Target, a DUF2267 domain-containing protein: MNYDQFIKTVKESGQFSDRDSAIKSTKAVLETMRERLLGDEASNLAAQLPAELGDCLRGREGQMGDNFKIEEFYTRVANREGVDIETAASHARTVMTVLSQAVSPGEFADVRVNFAKDYDELFVEVAQR

Starting minibinder: DIDMERKLREAERRGLREENIDFLRRLYARYRETRDPRRKRRTRRYFFSAFRHYAAERAAAAQ

Predicted complex (target, then binder):
């Protein structure tokens, strides 16, 4: 999945009003993931993404992730994006779902290992009704 | 892997934080489930690197 396709899918799935909002949200989520993941794991994930998105995850190689709970994850996304916590949580689920489509199942499963059980809601596929 | 199992028991005995022990357990489970030799070696490396980091944190906190 290339950059334009990734952002288009995020925009449509998350019902973003415009492309720039989808980009801002995507980057906010990925930059927060960079902080949460083992640095080498974030770099492995970045290798399967378009360079523009992979750049959000690179730079912490060899470093431990910050071991924060999902509430702090949403807070950091909200602060980066400039939205409320509920909106940030919705955007994070959207971006995570698109990420699951963009990378190999093995890499996505490896990323998921970095997260404790309180994060399970972030990895739930949302059924469309 | 006997060495990873020994480190998990050591982490418990030394009183590392439970969230850190849980992460080591998830890495060990991933190690056992991964069939690709390169991914297994990578996961093993992450496990021992994380253990060393958490053990150093514990030692510093005891000062």
């Amino acid at each position: 999945m290339n950059y334009d396709q990734f952002i288009k899918t995020v925009k449509e799935s998350g019902q973003f009003s415009d492309r720039d909002s989808a980009i801002k949200s995507t980057k906010a989520v990925l930059e927060t993931m960079r902080e949460r993941l083992l640095g080498d794991e974030a770099s492995n994930l970045a290798a399967q993404l378009p360079a523009e998105l992979g750049d959000c995850l690179r730079g912490r190689e060899g470093q431990m992730g910050d071991n924060f709970k999902i509430e702090e994850f949403y807070t950091r996304v909200a602060n980066r994006e400039g939205v409320d916590i509920e909106t940030a949580a919705s955007h994070a689920r959207t971006v995570m779902t698109v990420l699951s489509q963009a990378v190999s199942p093995g890499e996505f499963a490896d990323v998921r290992v970095n997260f404790a059980k309180d994060y399970d809601e972030l990895f739930v596929e949302v059924a469309q009704r | 892997d006997i060495d990873m199992e020994r480190k998990l028991r050591e982490a418990e005995r030394r009183g590392l934080r439970e969230e850190n022990i849980d992460f080591l357990r998830r890495l060990y489970a991933r190690y056992r489930e991964t069939r690709d030799p390169r991914r297994k070696r990578r996961t093993r490396r992450y496990f021992f690197s994380a253990f060393r980091h958490y053990a150093a944190e514990r030692a510093a906190a005891a000062q």

All structures and outcomes here come from computational prediction and assessment of the interface, not from measurement.

## Mutant 1

What does F23Q/R30N do in the binder's second helix?

Predicted affinity is lower than for the starting design. There, F23 rests against target L38 and N114, while R30 forms salt bridges with target E41 and D110. The mutant cannot be placed reliably, but losing the aromatic ring, the positive charge or both is a plausible cause.

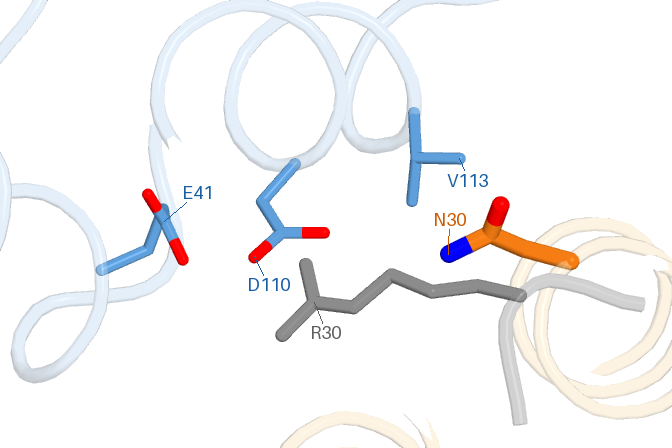
R30N beside target E41, D110 and V113, with the old side chain gray, the new one orange and target residues blue. These views use one predicted model apiece and draw its polar contacts as dashes; the text counts only contacts that most of the models share.

## Mutant 2

How does R39T/A50W fare in the third helix?

It has much lower predicted affinity than the start, and its position on the target is uncertain. Threonine cannot reproduce the salt bridges from R39 to target E107 and D110. Tryptophan may also be too bulky where the small A50 meets target M64.

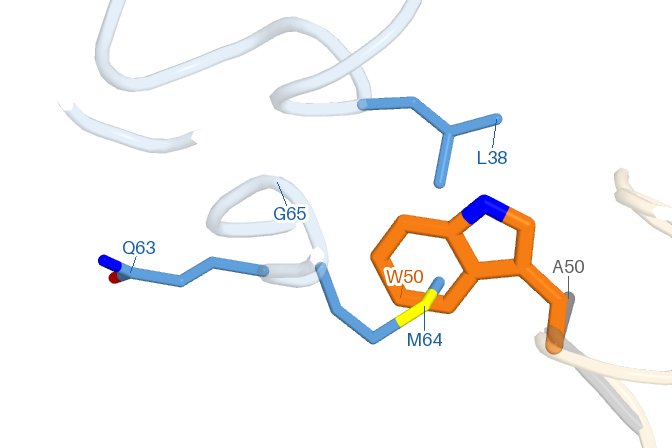
A50W overlaid on the earlier design's pose, near target L38, Q63, M64 and G65.

## Mutant 3

What happens with F23L/H53R?

Predicted affinity is lower, so the starting design stays. Leucine removes the ring lying against target L38 and N114, and arginine lengthens the side chain touching target M64. With no dependable model of the complex, either edit could be responsible.

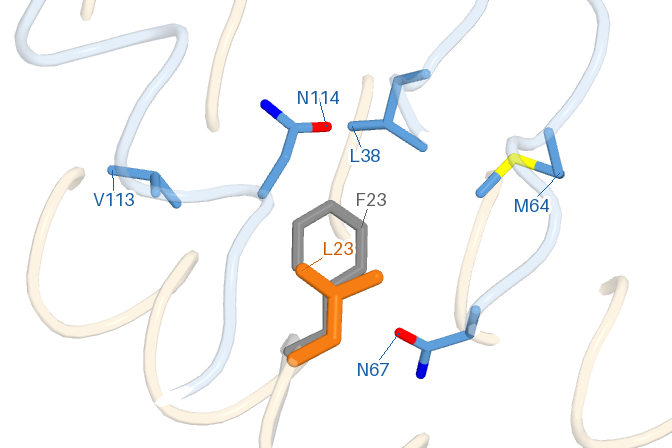
F23L with target L38, M64, N67, V113 and N114.

## Mutant 4

How does R39E/R42M compare with the start?

Its predicted affinity is far lower. Both arginines pair with target D110, and R39 also reaches target E107. No clear binding arrangement emerges, but removing positive charges and adding a negative one probably suits this acidic patch poorly.

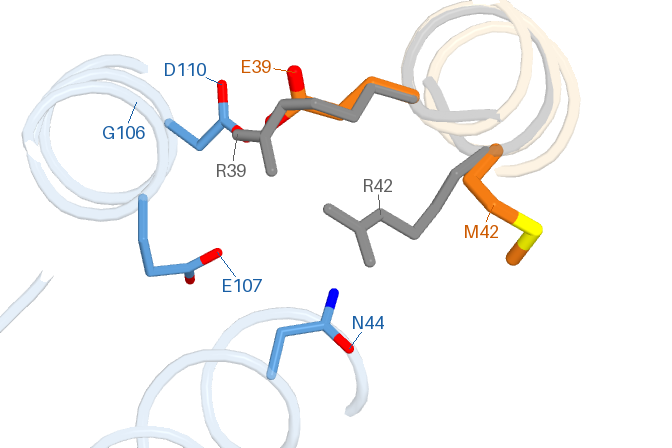
R39E/R42M superimposed on the earlier pose, with target N44, G106, E107 and D110.

## Mutant 5

What follows from E19Q/F23V in the second helix?

The result is much lower predicted affinity. Glutamine keeps roughly the shape of E19, which touches target N67, but drops its charge. Valine may be too short to cover target L38 and N114 as F23 does, although the mutant's own contacts are unresolved.

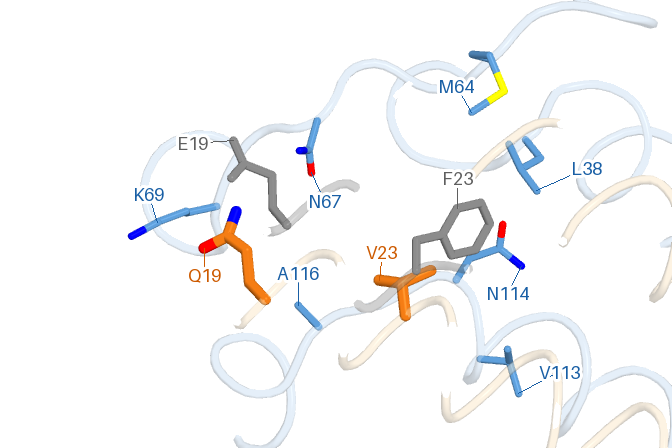
E19Q/F23V amid target residues including L38, N67, K69 and N114.

## Mutant 6

And E19D/R42L?

Predicted affinity is again far lower, with no trustworthy placement. Aspartate shortens the side chain beside target N67, while leucine cannot make R42's salt bridge to target D110. The lost charge pairing is a reasonable suspect, but neither edit is tested alone.

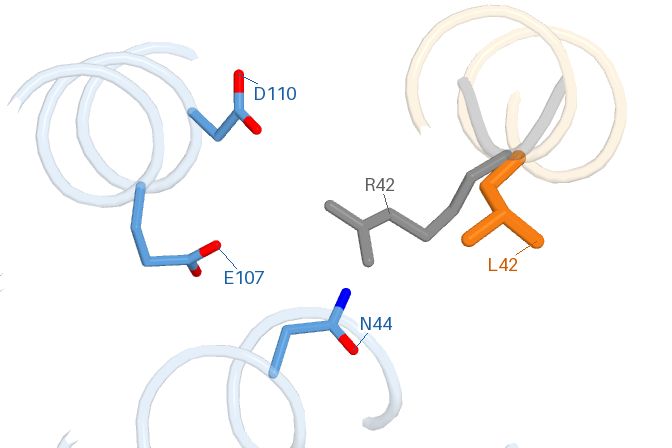
R42L set on the earlier pose, beside target N44, E107 and D110.

## Mutant 7

What does H53R/Y54L do, farther along the third helix?

Predicted affinity is much higher, making this the best design so far. Both new side chains still lie against target M64, and R53 adds a hydrogen bond to the backbone of target G62.

The second helix changes its contacts too. Binder L27 now meets target V113. Binder R30 gives up its salt bridge to target E41 and its backbone hydrogen bond and packing with target D110, instead bonding to the backbone of target G106 and touching target A109. The gain could come from either region.

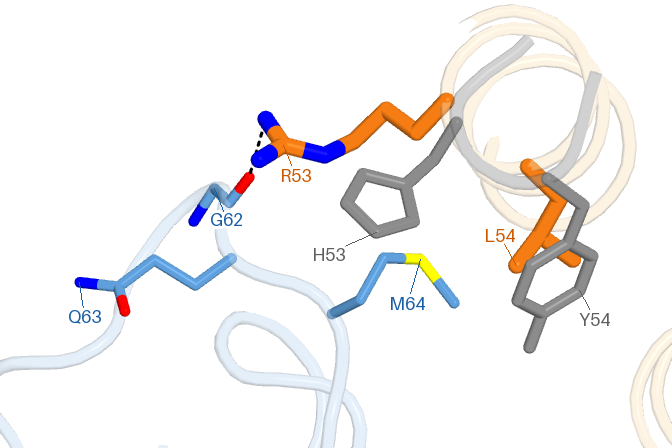
H53R/Y54L with target G62, Q63 and M64.

## Mutant 8

With H53R/Y54L carried forward, what is the effect of R30N/R42E?

This mutant is far lower in predicted affinity. In the best design so far, both arginines form salt bridges with target D110, and R42 also pairs with target E107. The new geometry is uncertain, but asparagine offers no charge and glutamate would probably be repelled.

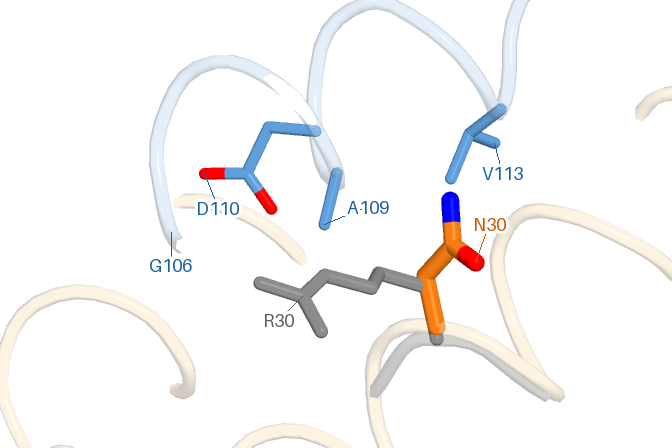
R30N overlaid on the earlier pose, with target G106, A109, D110 and V113.

## Mutant 9

How does the binder respond to F23H/R42N?

Its predicted affinity is much lower. Histidine puts a smaller, more polar ring where F23 meets target N114. Asparagine lacks the reach and charge that R42 brings to target N44, E107 and D110. Either could matter, and the complex is too uncertain to say which.

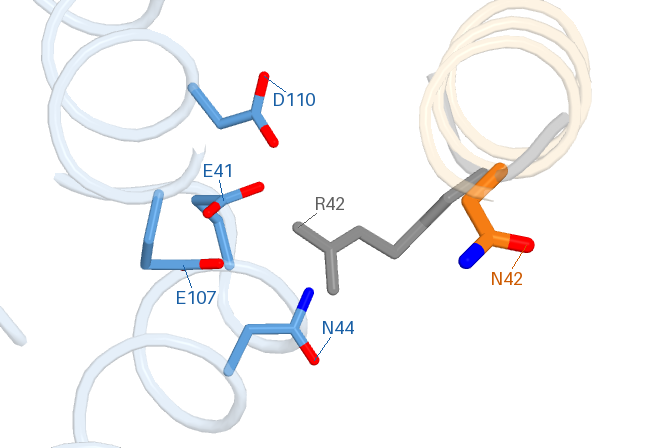
R42N placed on the earlier pose, near target E41, N44, E107 and D110.

## Mutant 10

What comes of Y46I/R53N?

Predicted affinity ends up far lower, without a convincing bound arrangement. Binder Y46 lies against target L38 and D40 and hydrogen-bonds to target N44, a bond that isoleucine's side chain cannot make. Asparagine may also fall short of the target G62 backbone that R53 reaches.

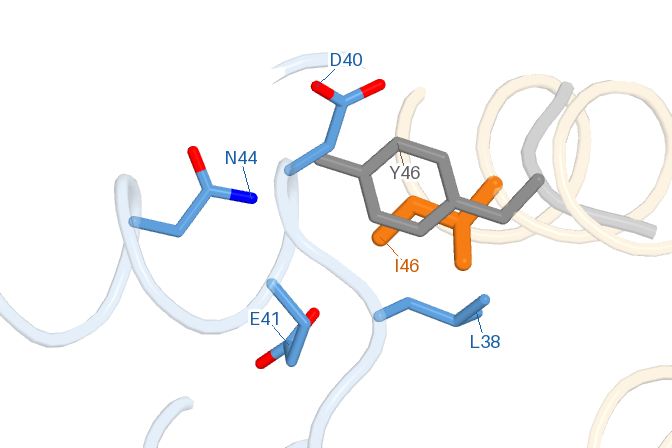
Y46I with target L38, D40, E41 and N44.

## Mutant 11

Where does A50V/R53H lead?

It gives higher predicted affinity and becomes the best design so far. Whereas A50 touches target M64, V50 reaches target L38. The restored H53 stays against target M64 without the bond to target G62, and binder L54 and R39 lose their packing against target M64 and E107, respectively. A better hydrophobic fit from valine may outweigh these losses, though its effect is not isolated.

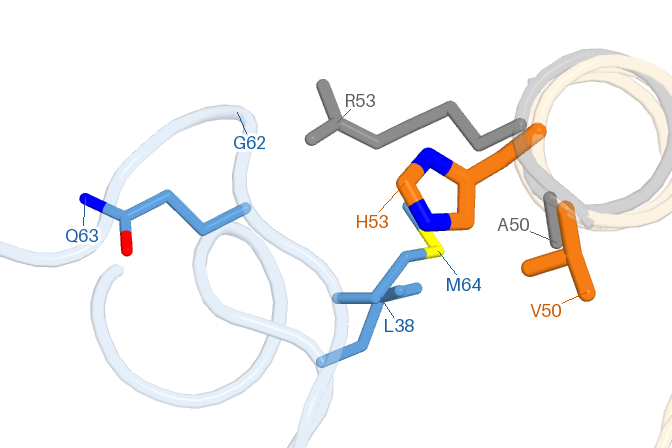
A50V/R53H beside target L38, G62, Q63 and M64.

## Mutant 12

On a binder now carrying A50V/Y54L, what does L27Q/V50L do?

Predicted affinity is much lower. Binder L27 and V50 make nonpolar contacts with target V113 and L38, respectively. Glutamine may be too polar for the first site and leucine too large for the second, but there is no reliable structure to confirm either idea.

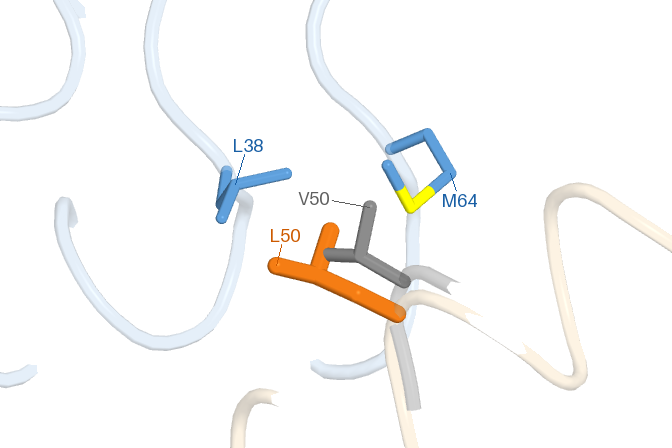
V50L near target L38 and M64.

## Mutant 13

How does D1E/Y46R fare?

Predicted affinity is about the same, so neither edit is kept. Binder position 1 has no lasting contact with the target before or after. R46 gives up tyrosine's packing against target L38 and D40 but still hydrogen-bonds to target N44, adding a salt bridge to target E41 and a bond to the target D40 backbone. Binder R39 also settles back against target E107. These gains and losses may cancel.

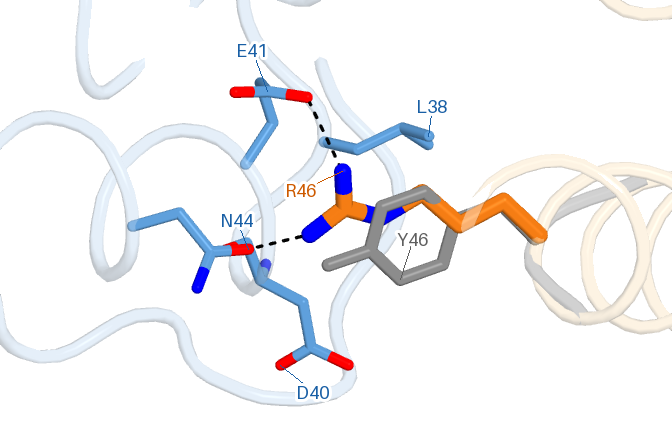
Y46R with target L38, D40, E41 and N44.

## Mutant 14

What about Y46R/L54Y?

Higher predicted affinity makes this the best design so far. R46 again pairs with target E41 and hydrogen-bonds to target N44 and the D40 backbone, this time also resting against D40. The restored Y54 touches target M64, which L54 no longer reaches steadily, and binder R42 gains a hydrogen bond to target N44. Since Y46R changes little alongside D1E, the returning tyrosine probably helps, alone or together with R46.

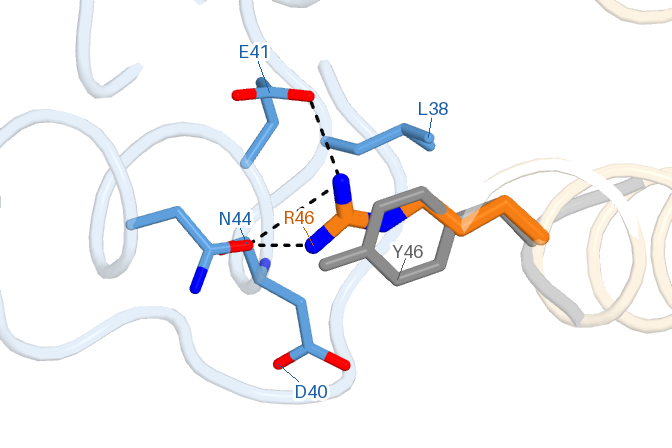
Y46R beside target L38, D40, E41 and N44.

## Mutant 15

With Y46R/A50V now the only differences from the start, what does F23L/R26Y do?

It leaves predicted affinity far lower and the binder's placement in doubt. Leucine may cover target L38, V113 and N114 less well than F23. Removing R26 should ease repulsion from target R36, but it also puts at risk a hydrogen bond to the target V113 backbone and contact with target A116.

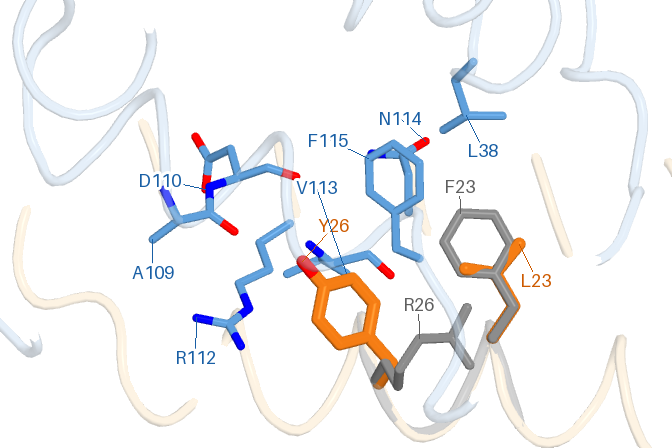
F23L/R26Y superimposed on the earlier pose, with target residues including L38, V113 and N114.

## Mutant 16

How does F23L/R46N compare?

Predicted affinity is much lower. L23 only grazes target V113 and N114, where phenylalanine sits snugly. N46 touches target L38 but loses arginine's bonds to target D40, E41 and N44, and binder R42 also loses its hydrogen bond to that asparagine. Both looser packing and a thinner polar network probably contribute.

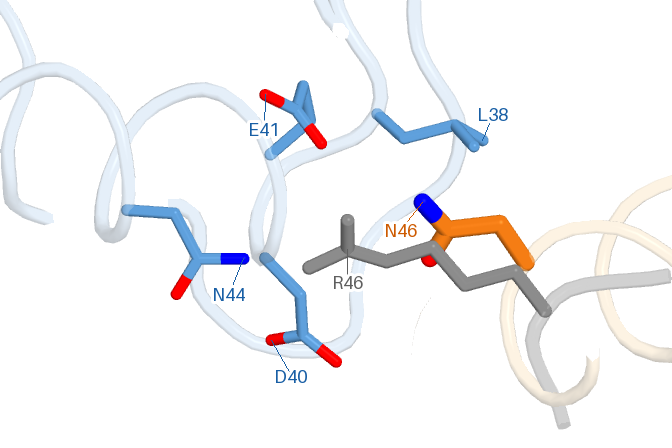
R46N with target L38, D40, E41 and N44.

## Mutant 17

What is the effect of the adjacent edits R42H/T43H?

Together they give far lower predicted affinity. H42 merely brushes target N44 and loses the salt bridges to target E107 and D110. H43 hydrogen-bonds to target D110, which threonine hardly reaches, while binder R46 loses its hydrogen bonds to target D40 and N44 and meets target L38 instead. The new contacts apparently cannot replace the arginine network.

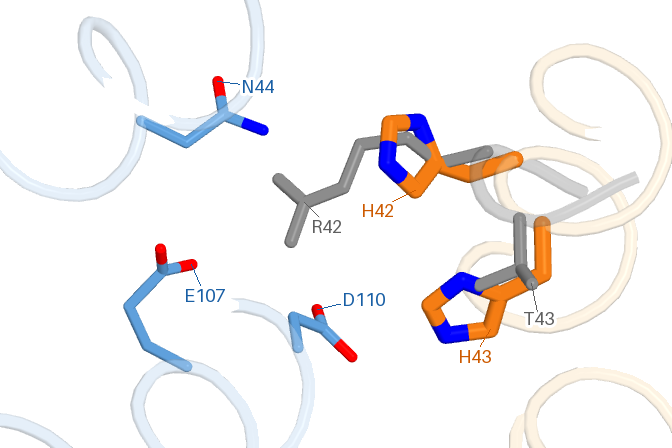
R42H/T43H near target N44, E107 and D110.

## Mutant 18

What happens with F23W/R26A?

Predicted affinity is much lower, and no bound position can be assigned with confidence. Tryptophan may crowd the site that F23 occupies against target L38, V113 and N114. Alanine removes the like charge near target R36, along with the long side chain that reaches target V113 and A116.

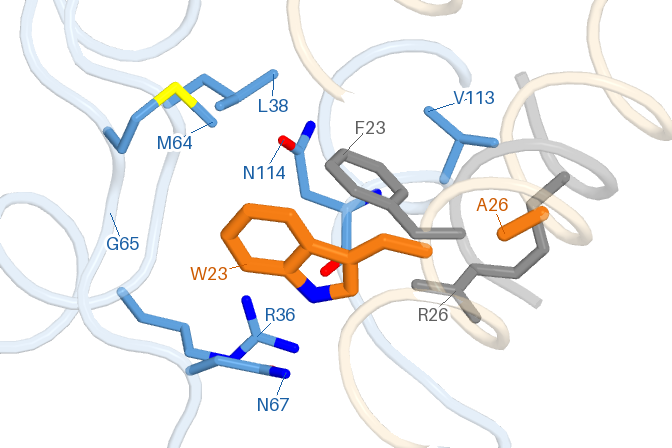
F23W/R26A amid target residues including R36, L38, V113 and N114.

## The final design and what the target favors

The best design overall is mutant 14, with much higher predicted affinity than the start. It differs only by Y46R/A50V, because both edits of H53R/Y54L are reversed along the way.

Final sequence: DIDMERKLREAERRGLREENIDFLRRLYARYRETRDPRRKRRTRRRFFSVFRHYAAERAAAAQ

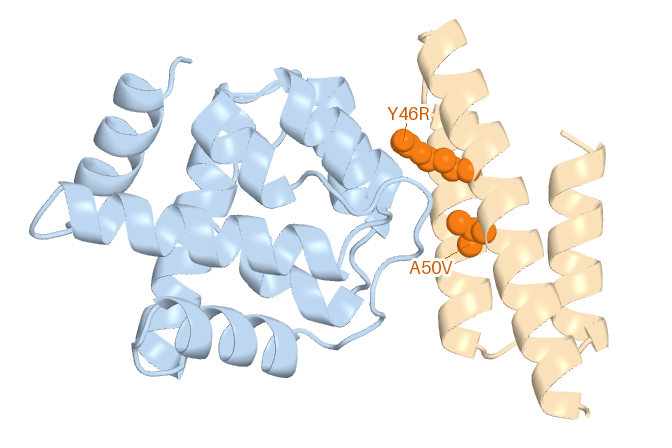
The whole final complex, with the target pale blue, the binder pale orange and the Y46R/A50V side chains as orange spheres.

The predictions favor long, positive side chains facing the target's acidic residues. Binder R30, R39 and R42 converge on target D110, with R39 and R42 also pairing with target E107. Every mutant that replaces one of them has lower predicted affinity, so neutral and acidic substitutes look best avoided. Binder position 46 suits a side chain that can hydrogen-bond to target N44: tyrosine and arginine both serve, and arginine also pairs with target E41.

At the nonpolar sites, the predictions favor closely matched sizes. Phenylalanine at binder position 23 covers target L38, V113 and N114, and mutants with smaller, larger or more polar residues there all do worse. Binder L27 meets target V113, while V50 fits against target L38 and M64; mutants with glutamine at 27, or leucine or tryptophan at 50, fare poorly. Binder H53 and Y54 rest on target M64, where arginine and leucine are also tolerated. Binder R26 seems worth keeping for its bond to the target V113 backbone, despite the nearby target R36. Because all edits come in pairs, these preferences at single positions remain inferences.